User: How can an antibody grip a surface made largely of loops, where acidic and basic side chains lie among exposed backbone and nonpolar groups? The target is ribosomal RNA small subunit methyltransferase A from Bacillota, possibly just one domain of it.

Target sequence: MNAEEKAALHPTIANRDVTLHILKAFGLHTSKKLGQNFLIDKGIVDGIVAAADVHAGDRVLEIGPGIGTLTQGLAEAGADVTAVELDKKLPAVLAETLRGYDNVRIVPGDILKVNIPEIM

Starting antibody Fv: VH: EVQLVESGGGLVKPGGSLRLSCAASGFTFSDNAINWVRQAPGKGLEWVGRIQSKDNNYPTDYAAPVKGRFTISRDDSKNTLYLQMNSLKSEDTAVYYCTTRDLGNGGPEPGFYWGQGTLVTVSS VL: QSVLTQPPSVSGAPGQRVTISCTGSSSNNGISDNFYWYQQLPGTAPKLIIYGNNRRPSGVPDRFSASKSGPSASLAITGLQAEDEADYYCQSYLKLLYYIKVFGTGTKVTVL

A model of the two together, with the target as the first chain:
């Protein structure tokens, strides 16, 4: 794999070291609050996607993508994902963690204030 | 009706530069990633690169053969995508298309839009 | 390096069924199993005819269908008509990266 191919690689976010690197790189030194947990196991992410019965071509709305861990699993299953994120710091993170997916759209904002038919 | 219209193609010598434009209408341009795809005469489709939407903070990615020579940009106020091509080589001769997936079109499936292309010929 | 291989050409008489294969290297080489198909009529831009492996966009006739099996996909055209004479491309992504769309080598369909 040449340097250009390696530069095009997009790591699996559901991995402890990748998750910690993202948190450090973006200054996201979070203690556990409001039930926030980072998914660091790809098998669990794949299990959630399978349990939700997500198939290629499905249109999916995700509320609170965080750093994009489940979002990546949904996108790799072939879903067309719209993700709504309230935390104003996270869209910039998601722009990097999900930048390789043209089947993902990040909508900043409060789900209670967005017009779901309009964004879908 | 949705339209993507490429322009700016033409004849250029090796080592030269050229800037392509893709004008968009009929959908919300700023919400979507936009790709450049090229097709050499008589050959298949080849992805060139992509620029992400405003909400994804506009990152760009490029195919290996063009990285470092081509730059993708966009002006959402003009609904226009650009491809700046520098250090052109004969292998860059192709029809260049812009294409997008409109995730927010409100329909039962995303919009899958292509322009009609603009020809770039790199020759002595 | 990652390549989607298609037969260079297929042909059939009007009313017949033709199929076009699209085979990636093994899934271990990073090709996604999410396939798209495009039709390109002579002198025109590509048009999407299949997304999500087997779904047809609105306006695409049901004589176009597609399936996949692992890293391989197949497009079928039944009831072949003169207007189906075109080039056809499959498309997927690198499994580890969605930065790069990967197009198949292309298949010319000729209607006899």
């Amino acid at each position: 794999m040449n340097a250009e191919e390696k530069a095009a690689l997009h790591p699996t976010i559901a991995n402890r070291d990748v998750t910690l690197h993202i948190l450090k790189a973006f200054g996201l030194h979070t203690s556990k609050k409001l039930g926030q947990n980072f998914l660091i196991d790809k098998g669990i992410v794949d299990g959630i996607v399978a349990a939700a019965d997500v198939h290629a071509g499905d249109r999916v709305l995700e509320i609170g993508p965080g750093i994009g861990t489940l979002t990546q699993g949904l996108a790799e299953a072939g879903a067309d994902v719209t993700a709504v994120e309230l935390d104003k710091k996270l869209p910039a993170v998601l722009a990097e963690t999900l930048r390789g997916y043209d089947n993902v759209r990040i909508v900043p904002g409060d789900i209670l204030k967005v017009n779901i038919p309009e964004i879908m | 009706e949705v339209q993507l219209v490429e322009s700016g193609g033409g004849l250029v010598k090796p080592g030269g530069s050229l800037r392509l434009s893709c004008a968009a209408s009929g959908f919300t341009f700023s919400d979507n990633a936009i790709n450049w795809v090229r097709q050499a005469p008589g050959k298949g489709l080849e992805w060139v690169g992509r620029i992400q939407s405003k909400d994804n903070n506009y990152p760009t990615d490029y195919a290996a053969p063009v990285k470092g020579r081509f730059t993708i940009s966009r002006d959402d106020s003009k609904n226009t995508l650009y491809l700046q091509m520098n250090s052109l080589k004969s292998e860059d001769t192709a029809v260049y298309y812009c294409t997008t997936r409109d995730l927010g079109n409100g329909g039962p499936e995303p919009g899958f839009y292509w322009g009609q292309g603009t020809l770039v010929t790199v020759s002595s | 390096q990652s390549v989607l291989t298609q037969p260079p050409s297929v042909s059939g008489a009007p009313g017949q069924r033709v199929t076009i294969s699209c085979t990636g290297s093994s899934s271990n080489n990073g090709i996604s199993d999410n396939f798209y198909w495009y039709q390109q009529l002579p002198g025109t831009a590509p048009k999407l005819i299949i997304y999500g492996n087997n779904r047809r966009p609105s306006g695409v006739p049901d004589r176009f269908s597609a399936s996949k099996s692992g890293p391989s996909a197949s497009l079928a055209i039944t009831g072949l008509q003169a207007e189906d004479e075109a080039d056809y491309y499959c498309q997927s992504y690198l499994k580890l990266l969605y930065y790069i769309k990967v197009f198949g080598t292309g298949t010319k369909v000729t209607v006899l």

Expert: Polar groups give up water when they are buried, so they need suitable partners, while nonpolar groups need a close fit. Every structure and outcome here is computed, and none comes from a binding measurement. I use H: and L: for the antibody's heavy and light chains and no prefix for the target, numbering each chain sequentially.

In the starting model, H:R101 forms a salt bridge with D80, L:R55 with D58, and L:K101 with D102, while H:L103 lies against D80, N103, V104 and R105. This design is the first baseline, and only a variant that improves on the baseline replaces it.

User: What happens with H:P59->L in CDR-H2 and H:G104->P in CDR-H3 together?

Expert: Predicted binding is greatly reduced. In the baseline, H:P59 rests against R99, and H:G104 lightly brushes R59, R105 and E118 through M120. The variant cannot be placed reliably, so its contacts are unknown. Removing one proline and adding another could reshape both loops, but neither replacement can be blamed separately.

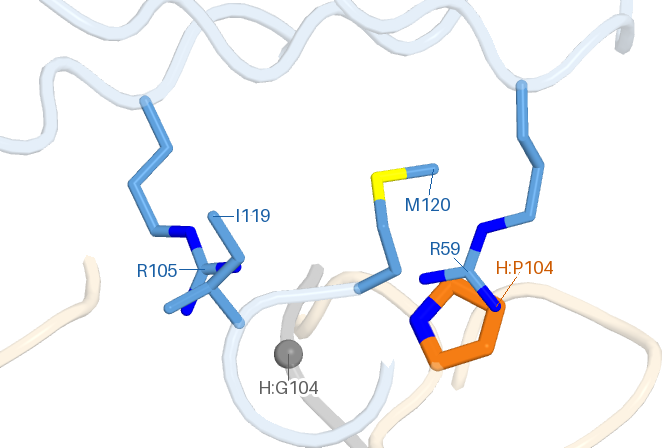
H:G104->P, with the variant laid onto the baseline pose, shows the old side chain in gray, the new one in orange, and target residues R59, R105, I119 and M120 in blue. Here and below, any dashes link polar atoms that lie close in one sampled model; the text goes by what most predictions agree on, which may be fewer bonds.

User: And H:G106->S, further along CDR-H3?

Expert: Predicted binding is essentially unchanged, so the glycine stays. It only grazes M120, and serine makes similarly faint contact with R59, P117 and M120. Neighbouring H:N105 gains a hydrogen bond from its backbone to R59, with no evident benefit. There seems to be room here for a small polar group.

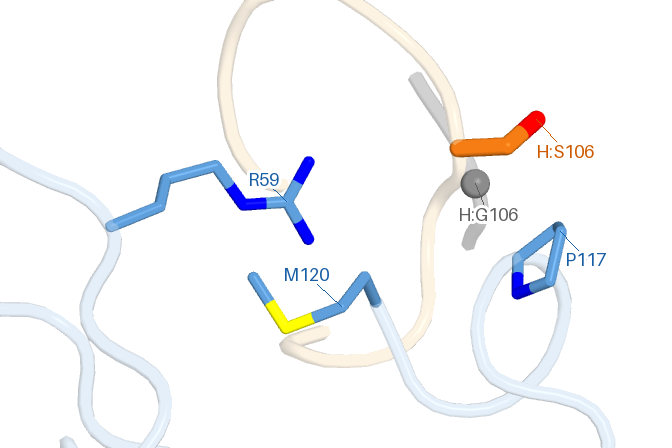
H:G106->S is shown with target residues R59, P117 and M120.

User: What does L:R55->S do in CDR-L2?

Expert: It is predicted to weaken binding. The arginine pairs with D58, lies against G57 and donates a hydrogen bond to the backbone of A56. With serine, no dependable pose emerges. A short, neutral side chain probably cannot span this loop, and it offers the aspartate no opposite charge.

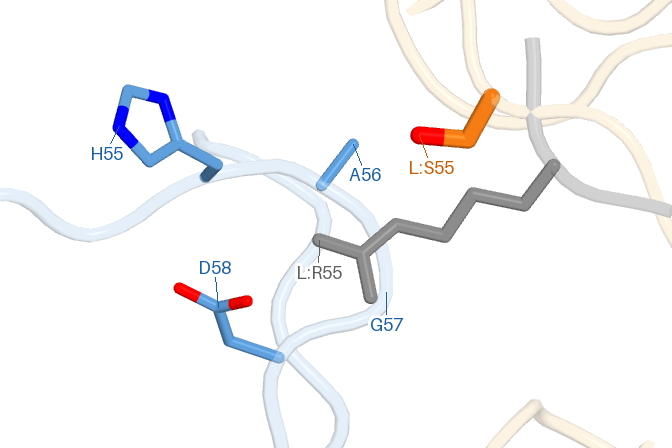
L:R55->S is shown beside target residues H55, A56, G57 and D58.

User: How about H:R50->Q in CDR-H2 with L:K101->Y in CDR-L3?

Expert: The pair brings a large predicted loss. H:R50 originally sits against G100 and L:K101 bridges to D102, whereas the variant's placement is uncertain. Both replacements remove positive charge near an acidic part of the target, which is a plausible cause, though their shares are unknown.

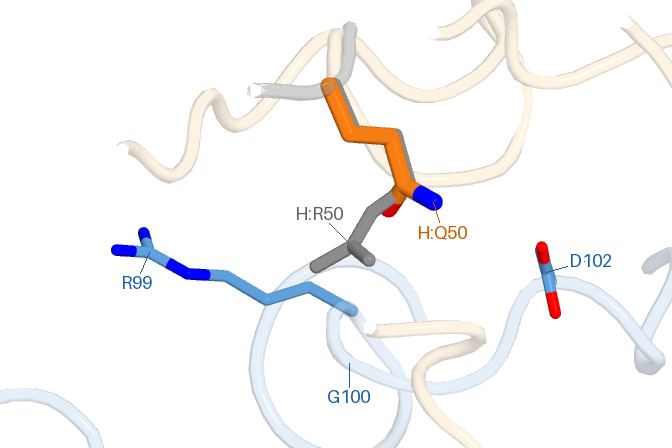
H:R50->Q is shown near target residues R99, G100 and D102, with the variant laid onto the baseline pose.

User: What about an aromatic residue in CDR-L2, with L:R55->Y?

Expert: The modelled interaction gets much weaker, and no trustworthy pose remains. Tyrosine is large and can donate a hydrogen bond, but it cannot reproduce the salt bridge to D58. Taken with the serine result, this suggests that the A56 to D58 loop suits arginine's combination of charge and reach.

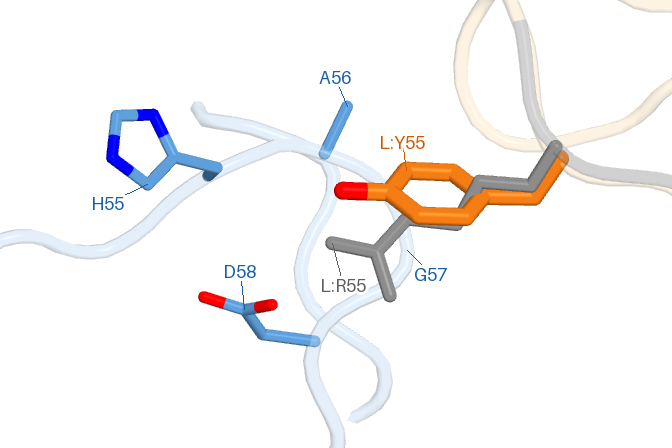
L:R55->Y is shown with target residues H55 through D58, with the variant overlaid on the baseline pose.

User: How does L:L96->S in CDR-L3 fare?

Expert: It makes no appreciable difference to predicted binding and is not kept. Leucine contacts target residue L9, while serine just skims H10, and L:Y99 gains contact with E76. Either the leucine contact contributes little or the new one offsets its loss.

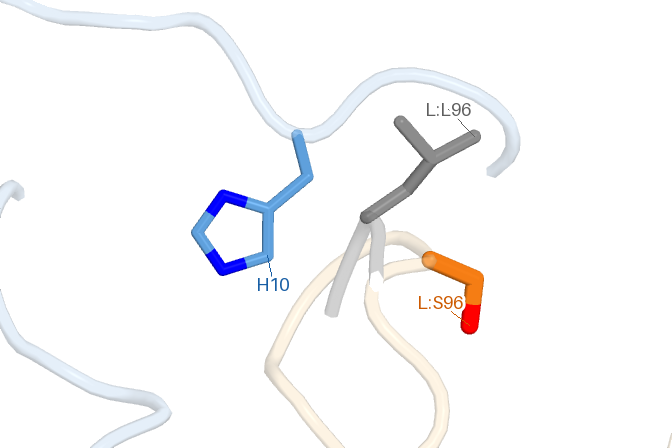
L:L96->S is shown near target residue H10, with the old binder laid onto the new pose.

User: What follows from H:A33->E in CDR-H1 plus L:N34->E in CDR-L1?

Expert: Together they are predicted to weaken binding sharply. In the baseline, H:A33 is just within reach of D102, and L:N34 lies against G78. The variant has no reliable arrangement on the target. One glutamate might repel D102 and the other crowd G78, but either explanation is an inference from the old pose.

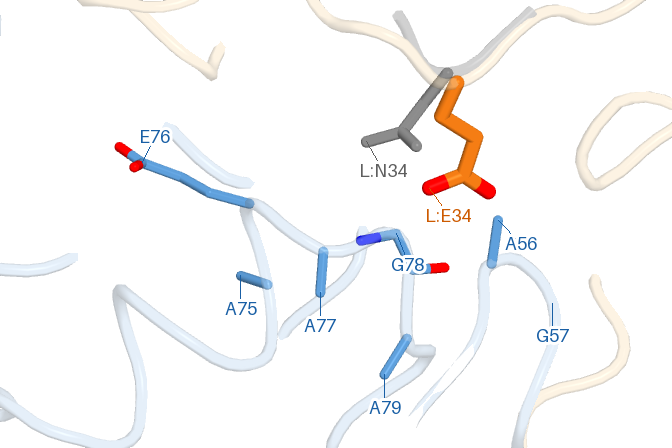
L:N34->E is shown near target residues A56, G57 and A75 through A79, with the variant placed on the baseline pose.

User: And H:G104->D by itself in CDR-H3?

Expert: Predicted binding is reduced. Where glycine makes only glancing contacts, aspartate presses against R105 and forms a salt bridge with it, so the contacts do not explain the loss. The loop may need glycine's flexibility, or stripping water from the carboxylate may cost more than the bridge returns.

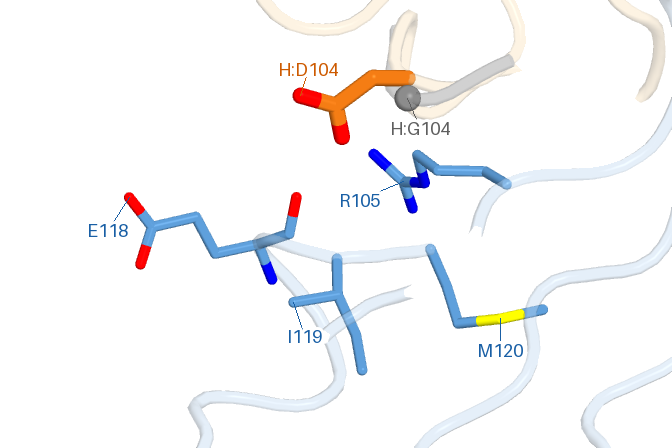
H:G104->D is shown with target residues R105, E118, I119 and M120.

User: What about H:G107->R in the same loop?

Expert: The modelled interaction holds about level, and the starting design remains the baseline. Both glycine and arginine hydrogen-bond to R59 through their backbone. That bond needs no particular side chain, which may be why such a large addition matters so little.

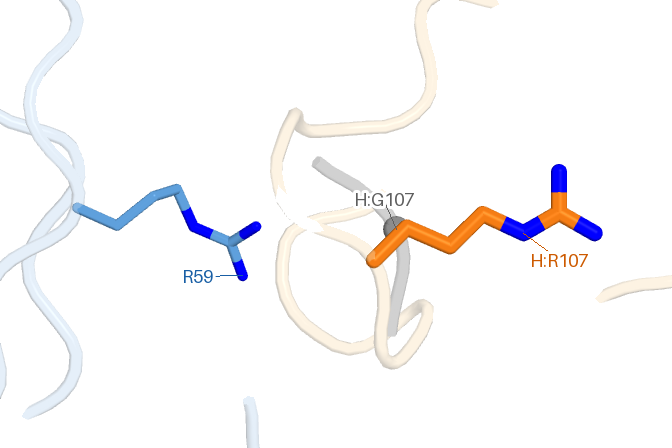
H:G107->R is shown beside target residue R59.

User: What happens when CDR-L3 takes both L:Y98->F and L:Y99->D?

Expert: There is a large predicted loss. L:Y98 has only slight contact with G100 beforehand, but L:Y99 lies against both H10 and G100. The variant's pose is unresolved. Exchanging that broad ring for a short acid looks the likelier cause, although the hydroxyl lost from L:Y98 may also matter.

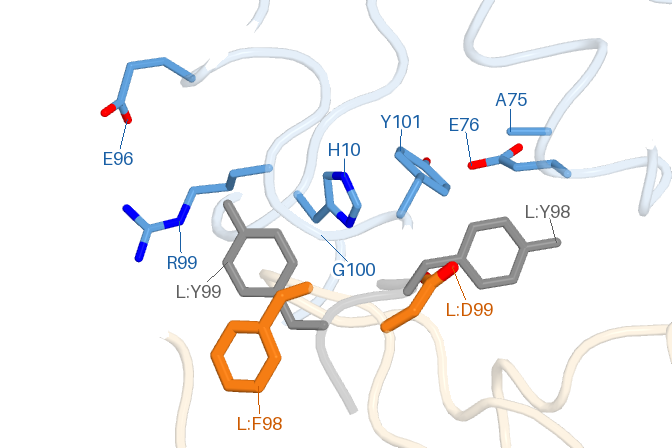
L:Y98->F and L:Y99->D are shown with target residues including H10, E76, G100 and Y101.

User: How about H:N56->F in CDR-H2 with H:G107->P in CDR-H3?

Expert: Predicted binding is improved, and both replacements enter the baseline. Asparagine only brushes A95, V104 and I106, whereas phenylalanine settles against these as well as L98 and R99. Covering this mostly nonpolar patch with a ring plausibly drives the gain, but the proline could contribute by stiffening its loop.

H:P107 keeps only faint contact with R59, and the backbone bonds to R59 from this position and H:L103 disappear. So do the contacts of H:D55 with P108 and H:P110 with D80. In exchange, H:A33 closes against D102, H:N35 hydrogen-bonds to it, and H:Q52 rests against R99.

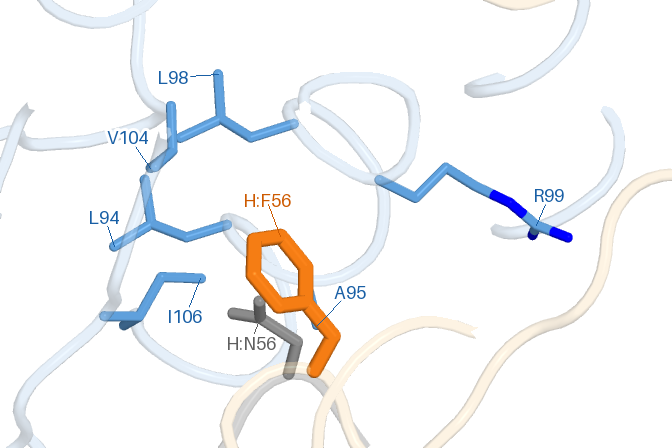
H:N56->F is shown among target residues L94, A95, L98, R99, V104 and I106.

User: From that baseline, what do H:D55->N in CDR-H2 and H:L103->I in CDR-H3 do?

Expert: They leave predicted binding about where it is, and neither is carried forward. Asparagine preserves aspartate's contact with I106 and the hydrogen bond to its backbone, and also reaches P108. Isoleucine covers the same residues as leucine and bonds through its backbone to R59.

Elsewhere, H:P110 regains D80, and L:N34 and L:R55 bond to the backbones of E76 and G57 respectively. The H:T60 backbone bond to R99 and the L:K95 salt bridge to E76 are lost. These conservative replacements appear to trade contacts of similar worth.

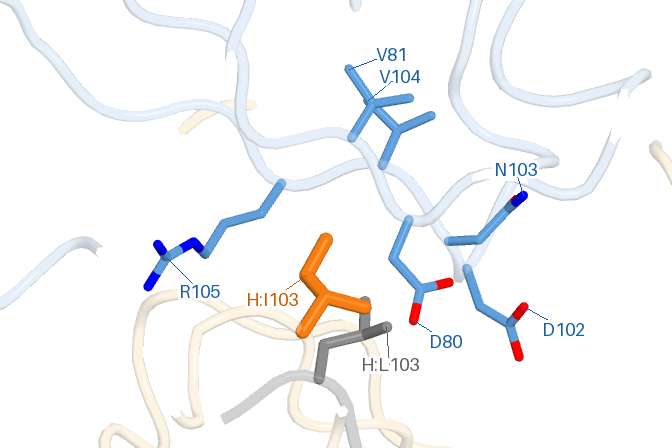
H:L103->I is shown with target residues including D80, N103, V104 and R105.

User: And H:N35->D in CDR-H1 together with H:G104->S in CDR-H3?

Expert: The modelled interaction becomes far weaker. H:N35's hydrogen bond to D102 gives way to a close approach between negative charges. The pose shifts, and contact is lost between H:A33 and D102, H:R50 and G100, and H:Q52 and R99. Serine grazes R105 and M120, much as glycine grazes R59 and M120. Repulsion is the natural suspect, but every variant replacing H:G104 fares worse, so serine may share responsibility.

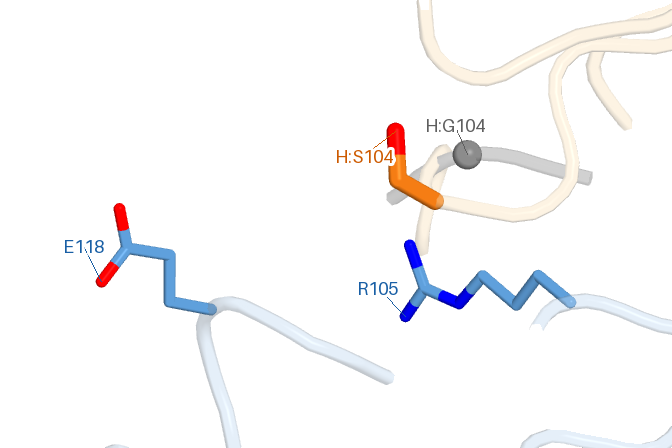
H:G104->S is shown with target residues R105 and E118.

User: What about H:P59->E in CDR-H2 and L:D33->L in CDR-L1?

Expert: Predicted binding falls steeply. H:P59 lies against R99 in the baseline, while L:D33 has no consistent target partner. Glutamate might seem a match for R99, but there is no credible pose to support that pairing. Both variants lacking this proline suffer, hinting at a role in loop shape, though each carries another replacement.

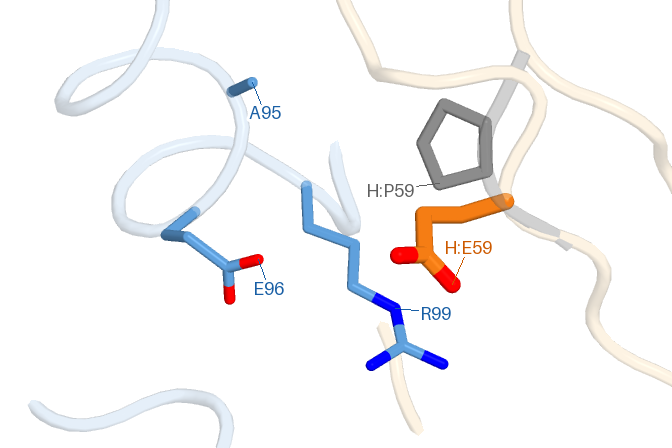
H:P59->E is shown near target residues A95, E96 and R99.

User: What does L:Y93->Q do in CDR-L3?

Expert: It is predicted to strengthen binding and joins the baseline. Tyrosine hydrogen-bonds to D102 in the starting design but by now scarcely reaches it, and glutamine makes no steady target contact. The pose shifts: H:R50 gains a salt bridge to D102, L:R55 settles against G57, and L:Y98 meets E76. H:R50 gives up its packing against G100, H:Q52 its packing against R99, and H:T60 its backbone bond to R99. The benefit therefore seems indirect, perhaps because removing the ring lets neighbours fit better.

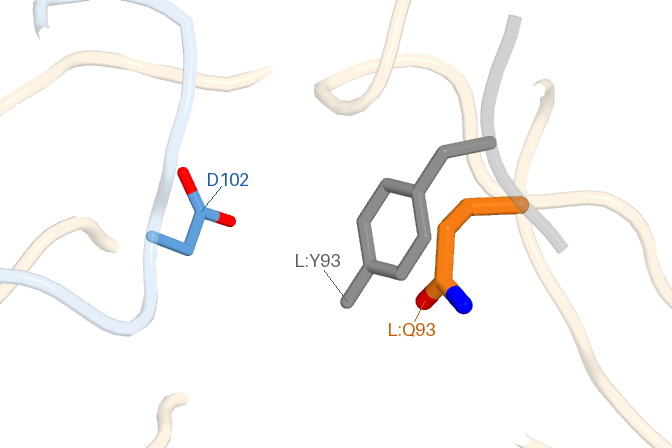
L:Y93->Q is shown with target residue D102.

User: And L:I100->L in that loop?

Expert: Predicted binding is effectively unchanged, so isoleucine stays. Neither side chain contacts the target consistently, and exchanging these similar nonpolar residues probably disturbs the loop very little.

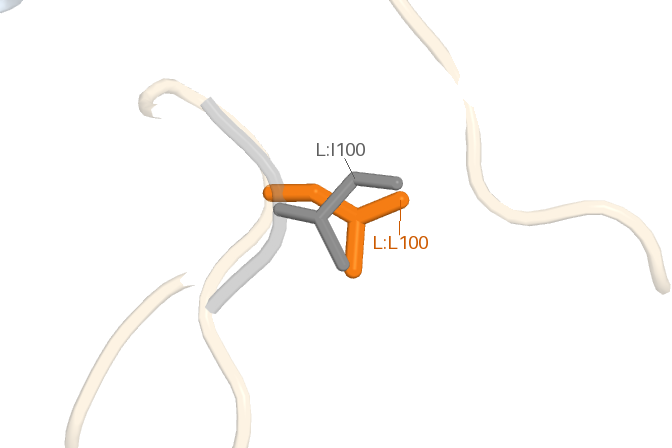
L:I100->L is shown with no target residue close enough to draw.

User: Which design comes out best overall?

Expert: It is the one carrying H:N56->F, H:G107->P and L:Y93->Q. Its predicted binding is much improved over the start, and its interface is modelled with confidence.

Final sequences: VH: EVQLVESGGGLVKPGGSLRLSCAASGFTFSDNAINWVRQAPGKGLEWVGRIQSKDFNYPTDYAAPVKGRFTISRDDSKNTLYLQMNSLKSEDTAVYYCTTRDLGNGPPEPGFYWGQGTLVTVSS VL: QSVLTQPPSVSGAPGQRVTISCTGSSSNNGISDNFYWYQQLPGTAPKLIIYGNNRRPSGVPDRFSASKSGPSASLAITGLQAEDEADYYCQSQLKLLYYIKVFGTGTKVTVL

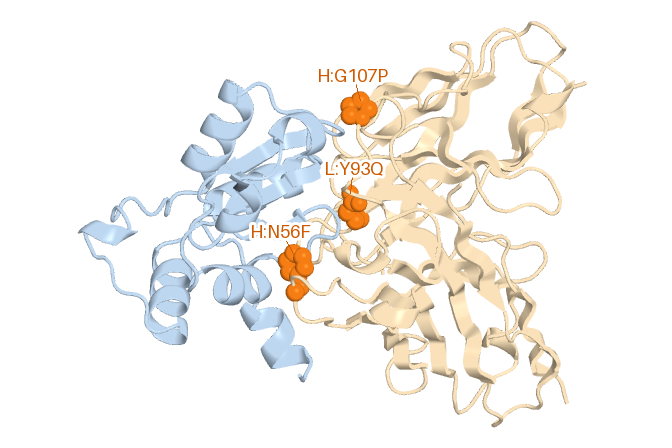
The whole final complex is shown with the target in pale blue, the binder in pale orange, and side chains that differ from the start as orange spheres.

User: What does this target want from a binder?

Expert: The predictions favor positive partners for its aspartates: L:R55 at D58, and H:R50 and L:K101 at D102, supported by the neutral amide of H:N35 and the small H:A33. H:R101 likewise pairs with D80, though no variant tests it.

They also favor an aromatic ring at H:56 against A95, L98, V104 and I106, a branched nonpolar residue at H:103, and tyrosines at L:98 and L:99 against E76, Y101, H10 and G100. H:Q52 and H:D55 supply hydrogen bonds to the target's backbone. Around these contacts, glutamine is preferred to tyrosine at L:93, proline is accommodated at H:107, and H:G104 and probably H:P59 are worth keeping.

The models argue against removing the positive charge opposite D58 and, on the less direct evidence of paired replacements, against placing acids near D102, removing its basic partners or losing the L:Y99 ring. An added salt bridge or hydrogen bond alone does not ensure a predicted gain.